Client: This site on a BON domain-containing protein from Rhodobacterales pairs a strand bearing acidic side chains with a helix of mixed polar and hydrophobic character. How does a nanobody satisfy both?

The target is: MPRNVWHRLREAEAVTVTRRLPVQFDLEARTEVATTGPVSLTRVAHQVRQDMWRGLQGVRGFSPAVRVELRTGGVCIIAGGRIDGAAPTEATLHRLQRLLESRAHQGRWLRHAALDPSARERGCACT

The starting nanobody is: QVQLVESGGGLVQPGGSLRLSCAASGFTISDYTMIWVRQAPGKGPEWIAYIYGNAILYRDDSTKGRFTISRDNAKNTLYLQMTSLKPEDTALYYCARYKRGLGLIDYRGPGTQVTVSS

Here is the predicted structure of the unmutated complex.
């Protein structure tokens, strides 16, 4: 497989971005975030993935996954992934939870995922 | 006084389901990392799942996909939903609390026995 391939699984009201298939959440944290306008679920997922990877560097055997589900008035973000080998520490669980509850990160994720009403952005806006 | 009291164990046939409860008092359960552990006769303790806030970590073993941890903050209670039970799941199941910031268990309950047999 190509070294930098991410798998994107799309559903009617959800997107999952995962390093490995099948999608597996040995580690899982979730948060619900209110939105003020339409957002790209795929862009939210990639924003969360990037921050999670950065915050969990050094967790051995970690293969990240992020699922974003559309909700009335917002999105539900499910972040974590597969852990092969030795169990991660309690500290790993705390770091993931702190990331997901951070208002600063949530604001950035939504800002970077905001849909552009421009017609030239139609393909990006649909995902 | 901090207390953890488990319930919901019992005798069940293979393939059955049980929901274990861990009622906490003397502290707010959502402020702490909570864990379910089991101990079968003649074996060491085995952790099953951790929960902190909205984050969960499951052990990658034979319970994976069959056991689900959850918490009801209004009832200050931790749960373990067990399905597709097998004879090898026979054990004493207990919940425990991690001391904040130290990564050490500081309180556990007495446990509830789960016995899976024909």
């Amino acid at each position: 497989m190509p070294r930098n391939v991410w798998h994107r699984l799309r559903e009617a009201e959800a997107v999952t971005v995962t390093r490995r298939l099948p999608v597996q959440f040995d580690l899982e944290a979730r948060t619900e975030v209110a939105t003020t306008g339409p957002v790209s679920l795929t862009r939210v997922a990639h924003q969360v993935r990037q921050d999670m990877w950065r915050g969990l560097q050094g967790v051995r055997g970690f293969s990240p996954a992020v699922r974003v589900e559309l909700r009335t008035g917002g999105v539900c973000i499910i972040a974590g992934g597969r852990i092969d080998g030795a169990a991660p520490t309690e500290a790993t669980l705390h770091r993931l939870q702190r990331l997901l509850e951070s208002r600063a990160h949530q604001g950035r994720w939504l800002r970077h995922a905001a849909l552009d009403p421009s017609a030239r952005e139609r393909g990006c806006a649909c995902t | 006084q901090v207390q953890l009291v488990e319930s919901g164990g019992g005798l069940v046939q293979p393939g059955g389901s049980l929901r274990l409860s861990c009622a906490a008092s003397g502290f707010t359960i959502s402020d702490y990392t909570m864990i379910w552990v089991r101990q079968a006769p003649g074996k060491g303790p085995e952790w099953i799942a951790y929960i902190y806030g909205n984050a969960i970590l499951y052990r990658d073993d034979s319970t994976k996909g069959r056991f689900t941890i959850s918490r009801d903050n209004a009832k200050n209670t931790l749960y373990l939903q067990m399905t597709s039970l097998k004879p090898e799941d026979t054990a004493l199941y207990y919940c425990a609390r991690y001391k904040r910031g130290l990564g050490l268990i500081d309180y556990r309950g007495p446990g509830t026995q789960v016995t899976v047999s024909s």

Consultant: In the starting model, the binder's CDR2 forms backbone hydrogen bonds with target Asp26, Glu28 and Arg30, while its side chains meet helix residues Leu93, His94 and Gln97. Every structure and binding outcome here is computed, not measured. Numbering is sequential along each chain and follows no antibody scheme. Each variant is built on, and compared with, the best design so far, the incumbent.

Client: Binder Ala55 rests against target Ala29, Leu93 and Gln97, and its backbone bonds to Gln97. True or false: Ala55Ile would outperform the incumbent.

Consultant: False, it is predicted to underperform. No reliable bound arrangement emerges, but the space between strand and helix may be too tight for isoleucine.

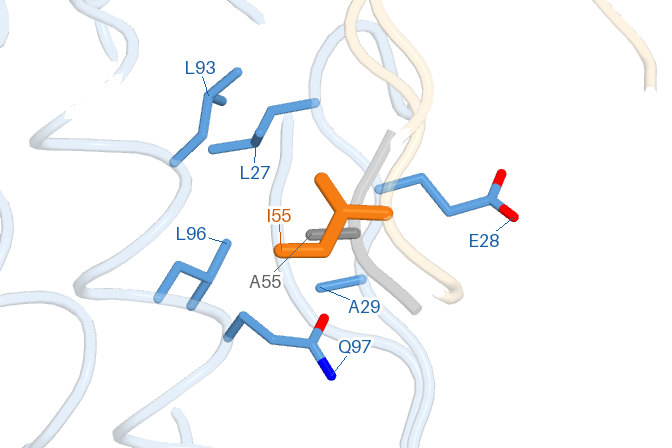
Ala55Ile near target Ala29, Leu93 and Gln97, with the old side chain gray, the new one orange and target residues blue. Each close-up shows one of several predicted models, with close polar atoms joined by dashes; some don't hold up in repeat predictions, and the text doesn't count them.

Client: Binder Tyr58 pairs backbones with target Asp26, and Tyr98 in CDR3 touches target Glu90. Would you expect Tyr58Leu with Tyr98Leu to destabilise the complex?

Consultant: No, it is likely stabilised greatly, and both changes carry forward. The leucines keep those contacts, and Leu58 also packs against Asp26. Binder Asp60 no longer sits close to Asp26, which may ease repulsion, though this variant cannot divide the credit.

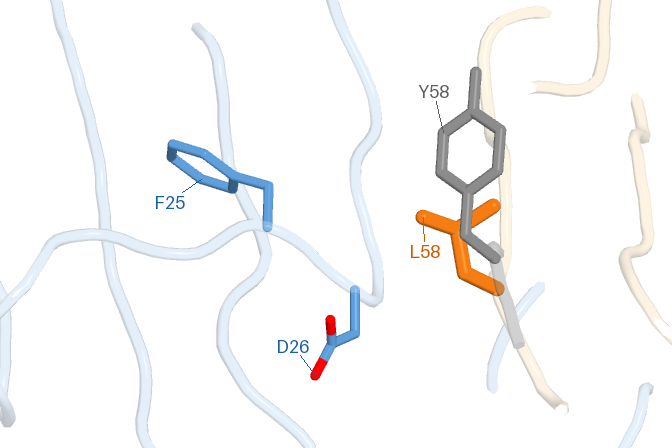
Tyr58Leu beside target Phe25 and Asp26.

Client: Binder Ala55 now touches target Ala29 and Leu93, while Ile56 pairs backbones with target Glu28. Would Ala55Val with Ile56Arg bind any differently?

Consultant: Yes, more weakly in the prediction. Val55 also reaches target Leu96 and Gln97, and Arg56 forms a salt bridge with Glu28 but approaches the target's positive Arg30. Crowding or repulsion may outweigh the added contacts.

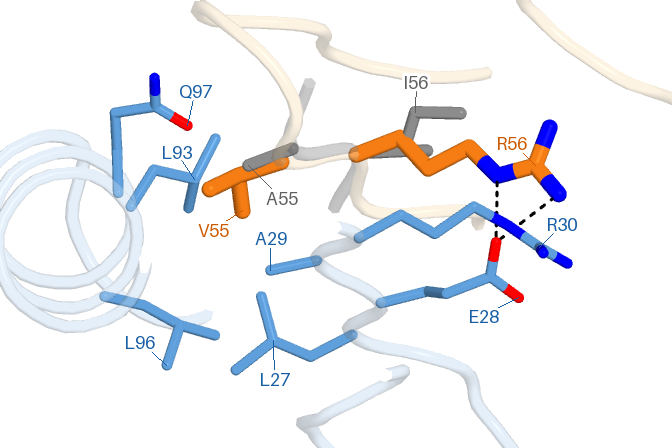
Ala55Val and Ile56Arg near target Glu28, Arg30, Leu93 and Leu96.

Client: Binder Tyr52 lies against target Leu93, His94 and Gln97, and Gly53 grazes Gln97. Which direction does binding move with Tyr52His and Gly53Tyr?

Consultant: Predicted binding moves sharply downward, with no dependable pose. Histidine may cover the helix less well, or the loop may need glycine's small size and flexibility.

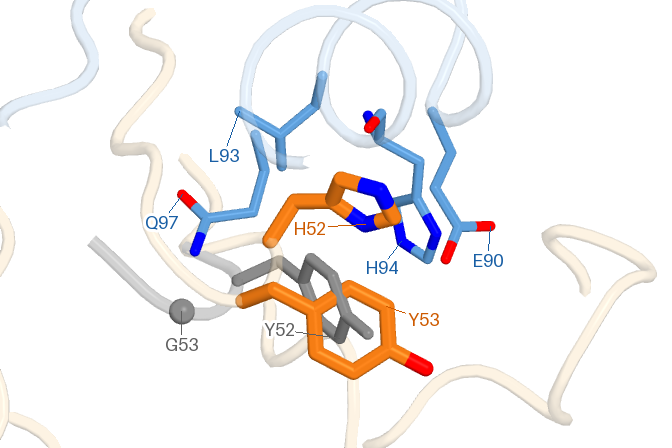
Tyr52His and Gly53Tyr laid onto the earlier design's pose, near target Leu93, His94 and Gln97.

Client: Binder Tyr50 brushes target Leu93, and the backbone of Asn54 bonds to target Arg30 and Gln97. Is the Tyr50His, Asn54Tyr variant worse at binding?

Consultant: Yes, it is predicted to be far worse. Its placement is too uncertain for contacts to show which change is responsible.

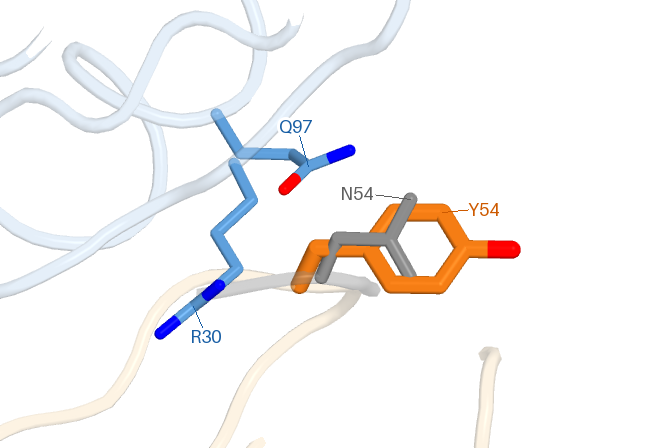
Asn54Tyr beside target Arg30 and Gln97.

Client: Take Asn54Tyr with Ile56Val, where the old residues pair backbones with target Arg30 and Glu28. True or false: this variant would outperform the incumbent.

Consultant: False, it is expected to fall far short, again without a trustworthy pose. Asn54Tyr is the shared suspect, perhaps because a bulky ring disturbs the CDR2 turn, but neither variant isolates it.

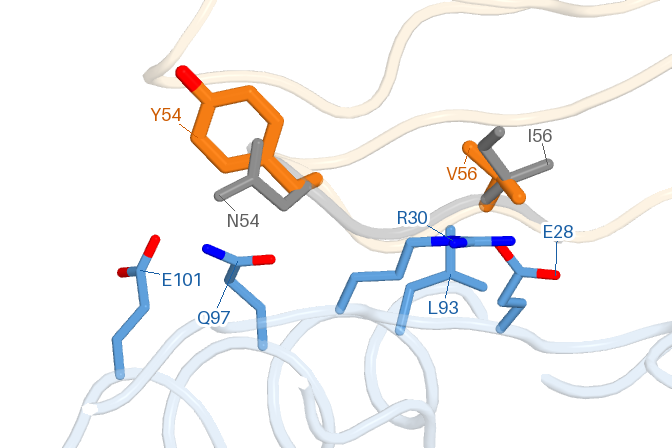
Asn54Tyr and Ile56Val near target Glu28, Arg30 and Gln97.

Client: Binder Leu102 in CDR3 has no lasting contact with the target. Would you expect Leu102Thr to destabilise the complex?

Consultant: No, stability likely stays about the same, so the incumbent stands. Threonine makes no lasting contact either, which probably explains the tie.

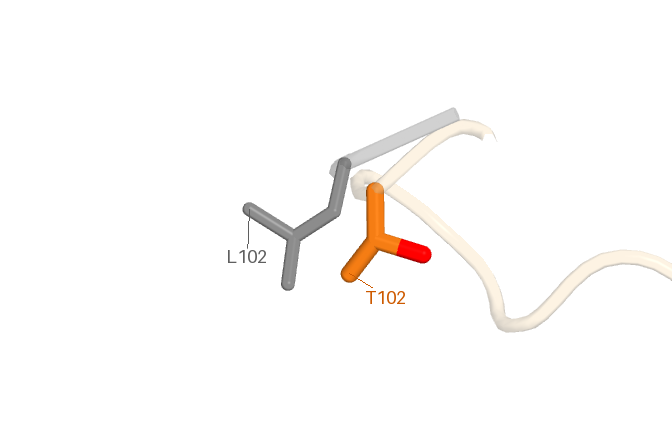
Leu102Thr, with no target residue close enough to draw.

Client: Binder Leu98 touches target Glu90. Would Leu98Thr together with Leu102Thr bind any differently?

Consultant: No, predicted binding is essentially unchanged, and neither is kept. Thr98 retains the contact and adds a hydrogen bond to Glu90, which may only repay the cost of taking water from these polar groups.

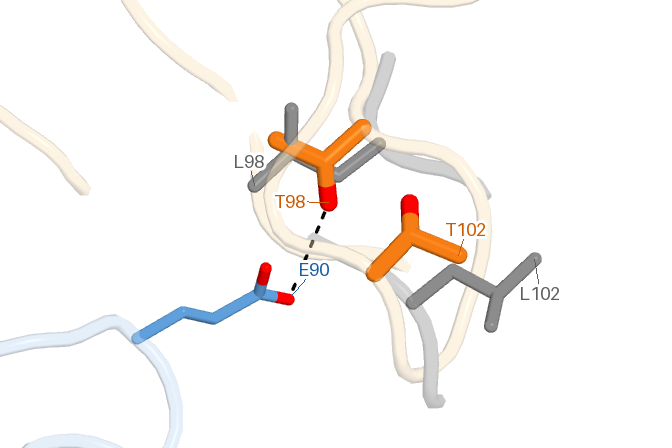
Leu98Thr and Leu102Thr with target Glu90.

Client: Binder Gly103 in CDR3 only skims target Glu90. Which direction does binding move with Gly103Asp?

Consultant: Upward in the prediction, making this the incumbent. Asp103 touches target Thr89 and hydrogen-bonds to the backbone of Glu90, while binder Gly101 gains a bond to Glu90. An acid beside an acid looks unpromising, but the start of a helix exposes backbone NH groups, which probably suit a carboxylate.

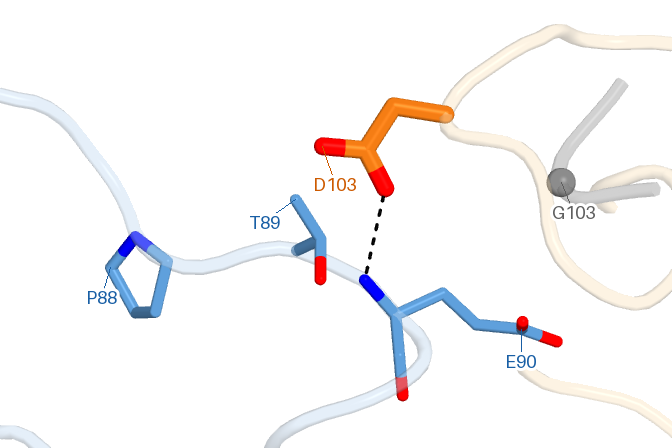
Gly103Asp beside target Pro88, Thr89 and Glu90.

Client: Binder Tyr52 covers target Leu93, His94 and Gln97, and Leu58 pairs with target Asp26. Is the Tyr52Phe, Leu58Ile variant worse at binding?

Consultant: No, the two are predicted to be comparable, and the incumbent stays. Both positions keep their contacts, suggesting that the tyrosine hydroxyl is dispensable and that isoleucine can stand in for leucine.

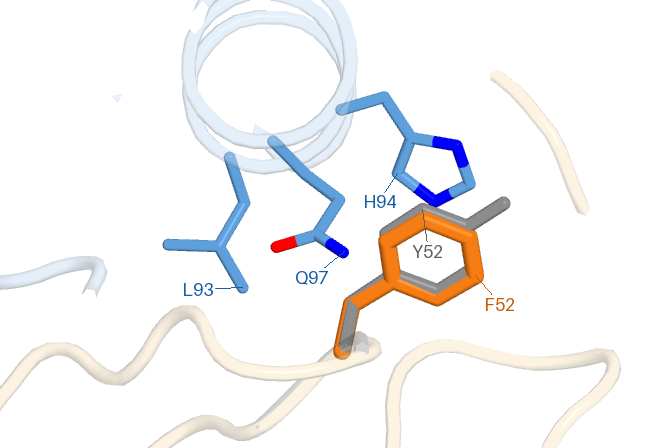
Tyr52Phe against target Leu93, His94 and Gln97.

Client: Leu58Tyr restores the starting residue opposite target Asp26. True or false: it would outperform the incumbent.

Consultant: False, computed binding is weaker. The backbone bond survives, but binder Asp60 again approaches target Asp26. This single change supports a benefit from Leu58, possibly through keeping those negative charges apart.

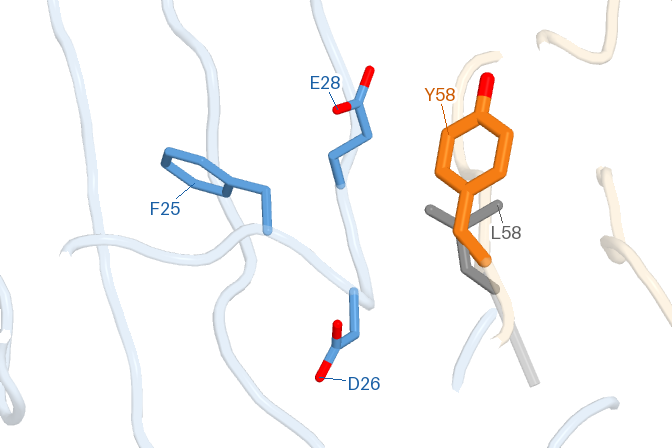
Leu58Tyr near target Phe25, Asp26 and Glu28.

Client: Binder Ala55 touches target Ala29, and Ile56 pairs with target Glu28. Would you expect Ala55Phe with Ile56Phe to destabilise the complex?

Consultant: Yes, it is likely destabilised severely, and no convincing pose remains. That fits limited room at position 55, though the ring at 56 may contribute.

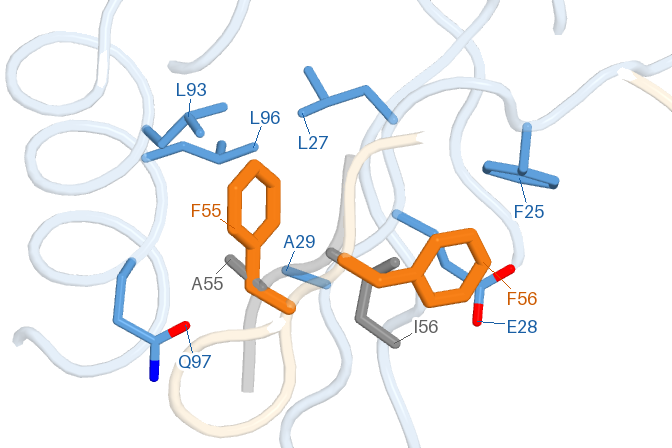
Ala55Phe and Ile56Phe near target Glu28, Ala29, Leu93 and Gln97.

Client: Binder Tyr52 lies along the target helix, and Leu57 spans target Leu27 and Leu93. Would Tyr52Val with Leu57Val bind any differently?

Consultant: Yes, far more weakly by prediction, with no secure placement. The shorter valines may fail to reach the hydrophobic surface, but their separate effects are unknown.

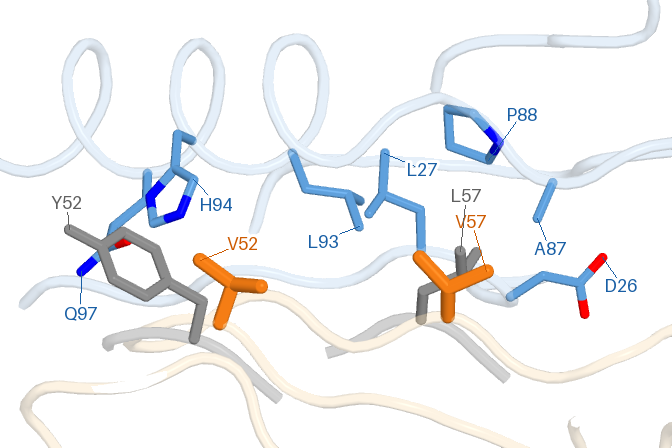
Tyr52Val and Leu57Val near target Leu27, Leu93, His94 and Gln97.

Client: Binder Thr33 in CDR1 hydrogen-bonds to target Glu90 and His94, and Leu102 now grazes Glu90. Which direction does binding move with Thr33Ile and Leu102Thr?

Consultant: Steeply downward in the model. Ile33 touches target Glu90 and Leu93 but makes neither hydrogen bond, and binder Leu98 loses its Glu90 contact. Since Leu102Thr is neutral on an earlier incumbent, the likelier cause is a larger, nonpolar residue 33 among polar partners.

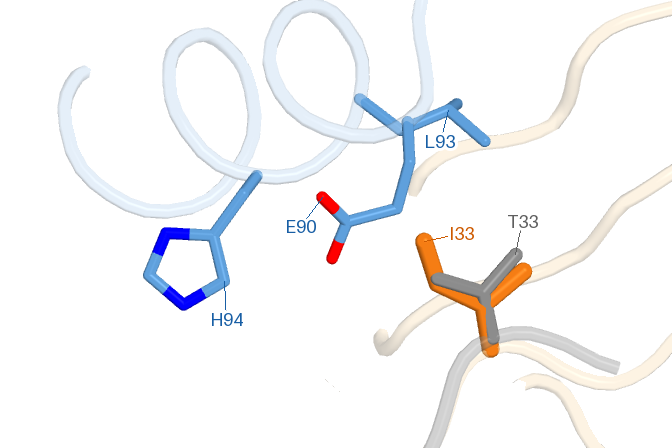
Thr33Ile near target Glu90, Leu93 and His94.

Client: Binder Ile29 in CDR1 has no consistent target contact, and Leu102 still grazes target Glu90. Is the Ile29Phe, Leu102Thr variant worse at binding?

Consultant: No, it is predicted to be far better and becomes the incumbent. Neither new side chain gains a target contact. Elsewhere, binder Arg59 bonds to the backbone of target Ile83 and binder Asp103 reaches target Pro88, while binder Thr33 and Asn54 lose their bonds to target Glu90 and Arg30. Phe29 might reshape the loops from within, but it is never tried alone, and the contacts do not explain so large a gain.

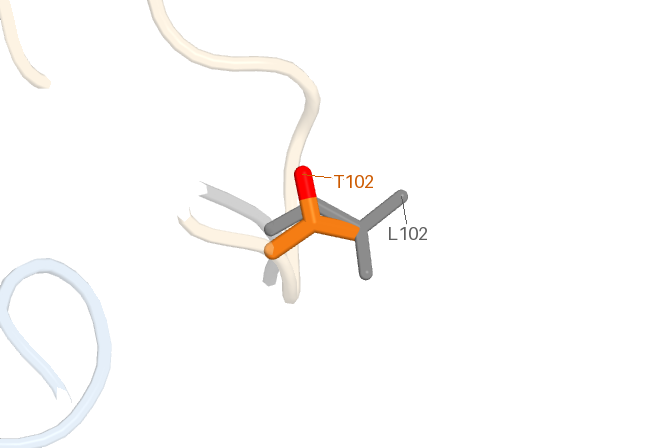
Leu102Thr, with no target residue near enough to show.

Client: Binder Ile56 still pairs backbones with target Glu28. True or false: Ile56His would outperform the incumbent.

Consultant: False, it is expected to underperform. His56 keeps the pairing and adds packing against Glu28, but binder Arg59 loses its bond to target Ile83. Isoleucine may support the strand's shape better.

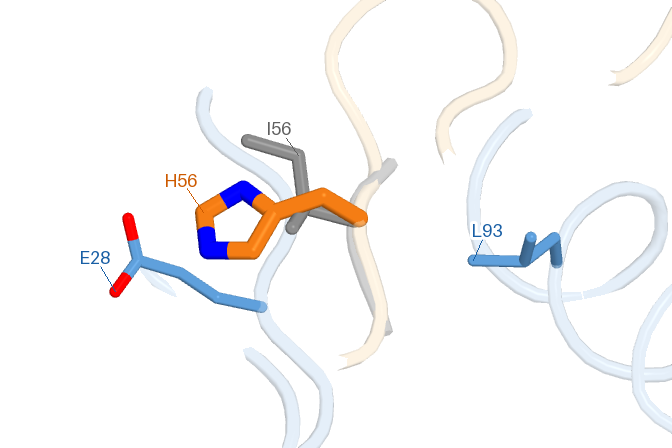
Ile56His near target Glu28 and Leu93.

Client: Which design is best overall?

Consultant: The one carrying Ile29Phe, Tyr58Leu, Tyr98Leu, Leu102Thr and Gly103Asp, predicted to bind far better than the start, with a confidently modelled interface.

Its sequence is: QVQLVESGGGLVQPGGSLRLSCAASGFTFSDYTMIWVRQAPGKGPEWIAYIYGNAILLRDDSTKGRFTISRDNAKNTLYLQMTSLKPEDTALYYCARLKRGTDLIDYRGPGTQVTVSS

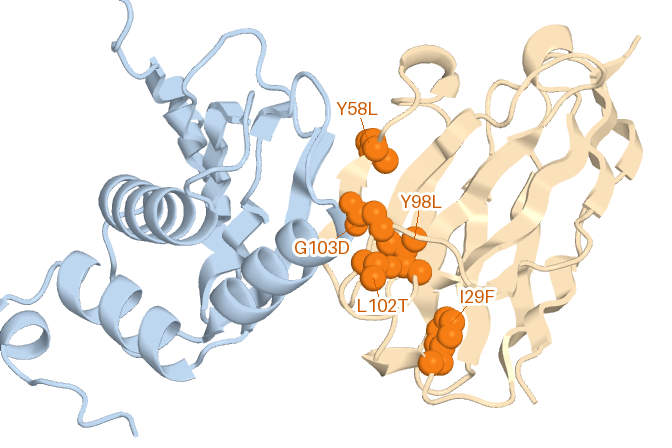
The whole final complex, with the target pale blue, the binder pale orange and side chains that differ from the start as orange spheres.

Client: What does this target want from a binder?

Consultant: The predictions favor a CDR2 strand whose positions 56 and 58 pair backbones with target Glu28 and Asp26, with isoleucine at 56 and leucine or isoleucine at 58. Around it, they favor an aromatic ring at binder 52, a small alanine at 55 and leucine at 57 for packing. Binder Arg59 and Lys64 add polar links to target Ile83 and Asp26.

At the start of the target helix, they favor binder Asp103 bonding to the backbone of Thr89 and Glu90, with binder Arg100 forming a salt bridge to Glu90. Binder position 98 accepts leucine or threonine, and Phe29 with Thr102 is favored for unclear reasons.

They disfavor extra bulk at binder 55, histidine at 56 and tyrosine at 58. On evidence from paired changes only, they also argue against isoleucine at 33, tyrosine at 53 or 54, and shrinking 52 and 57 together.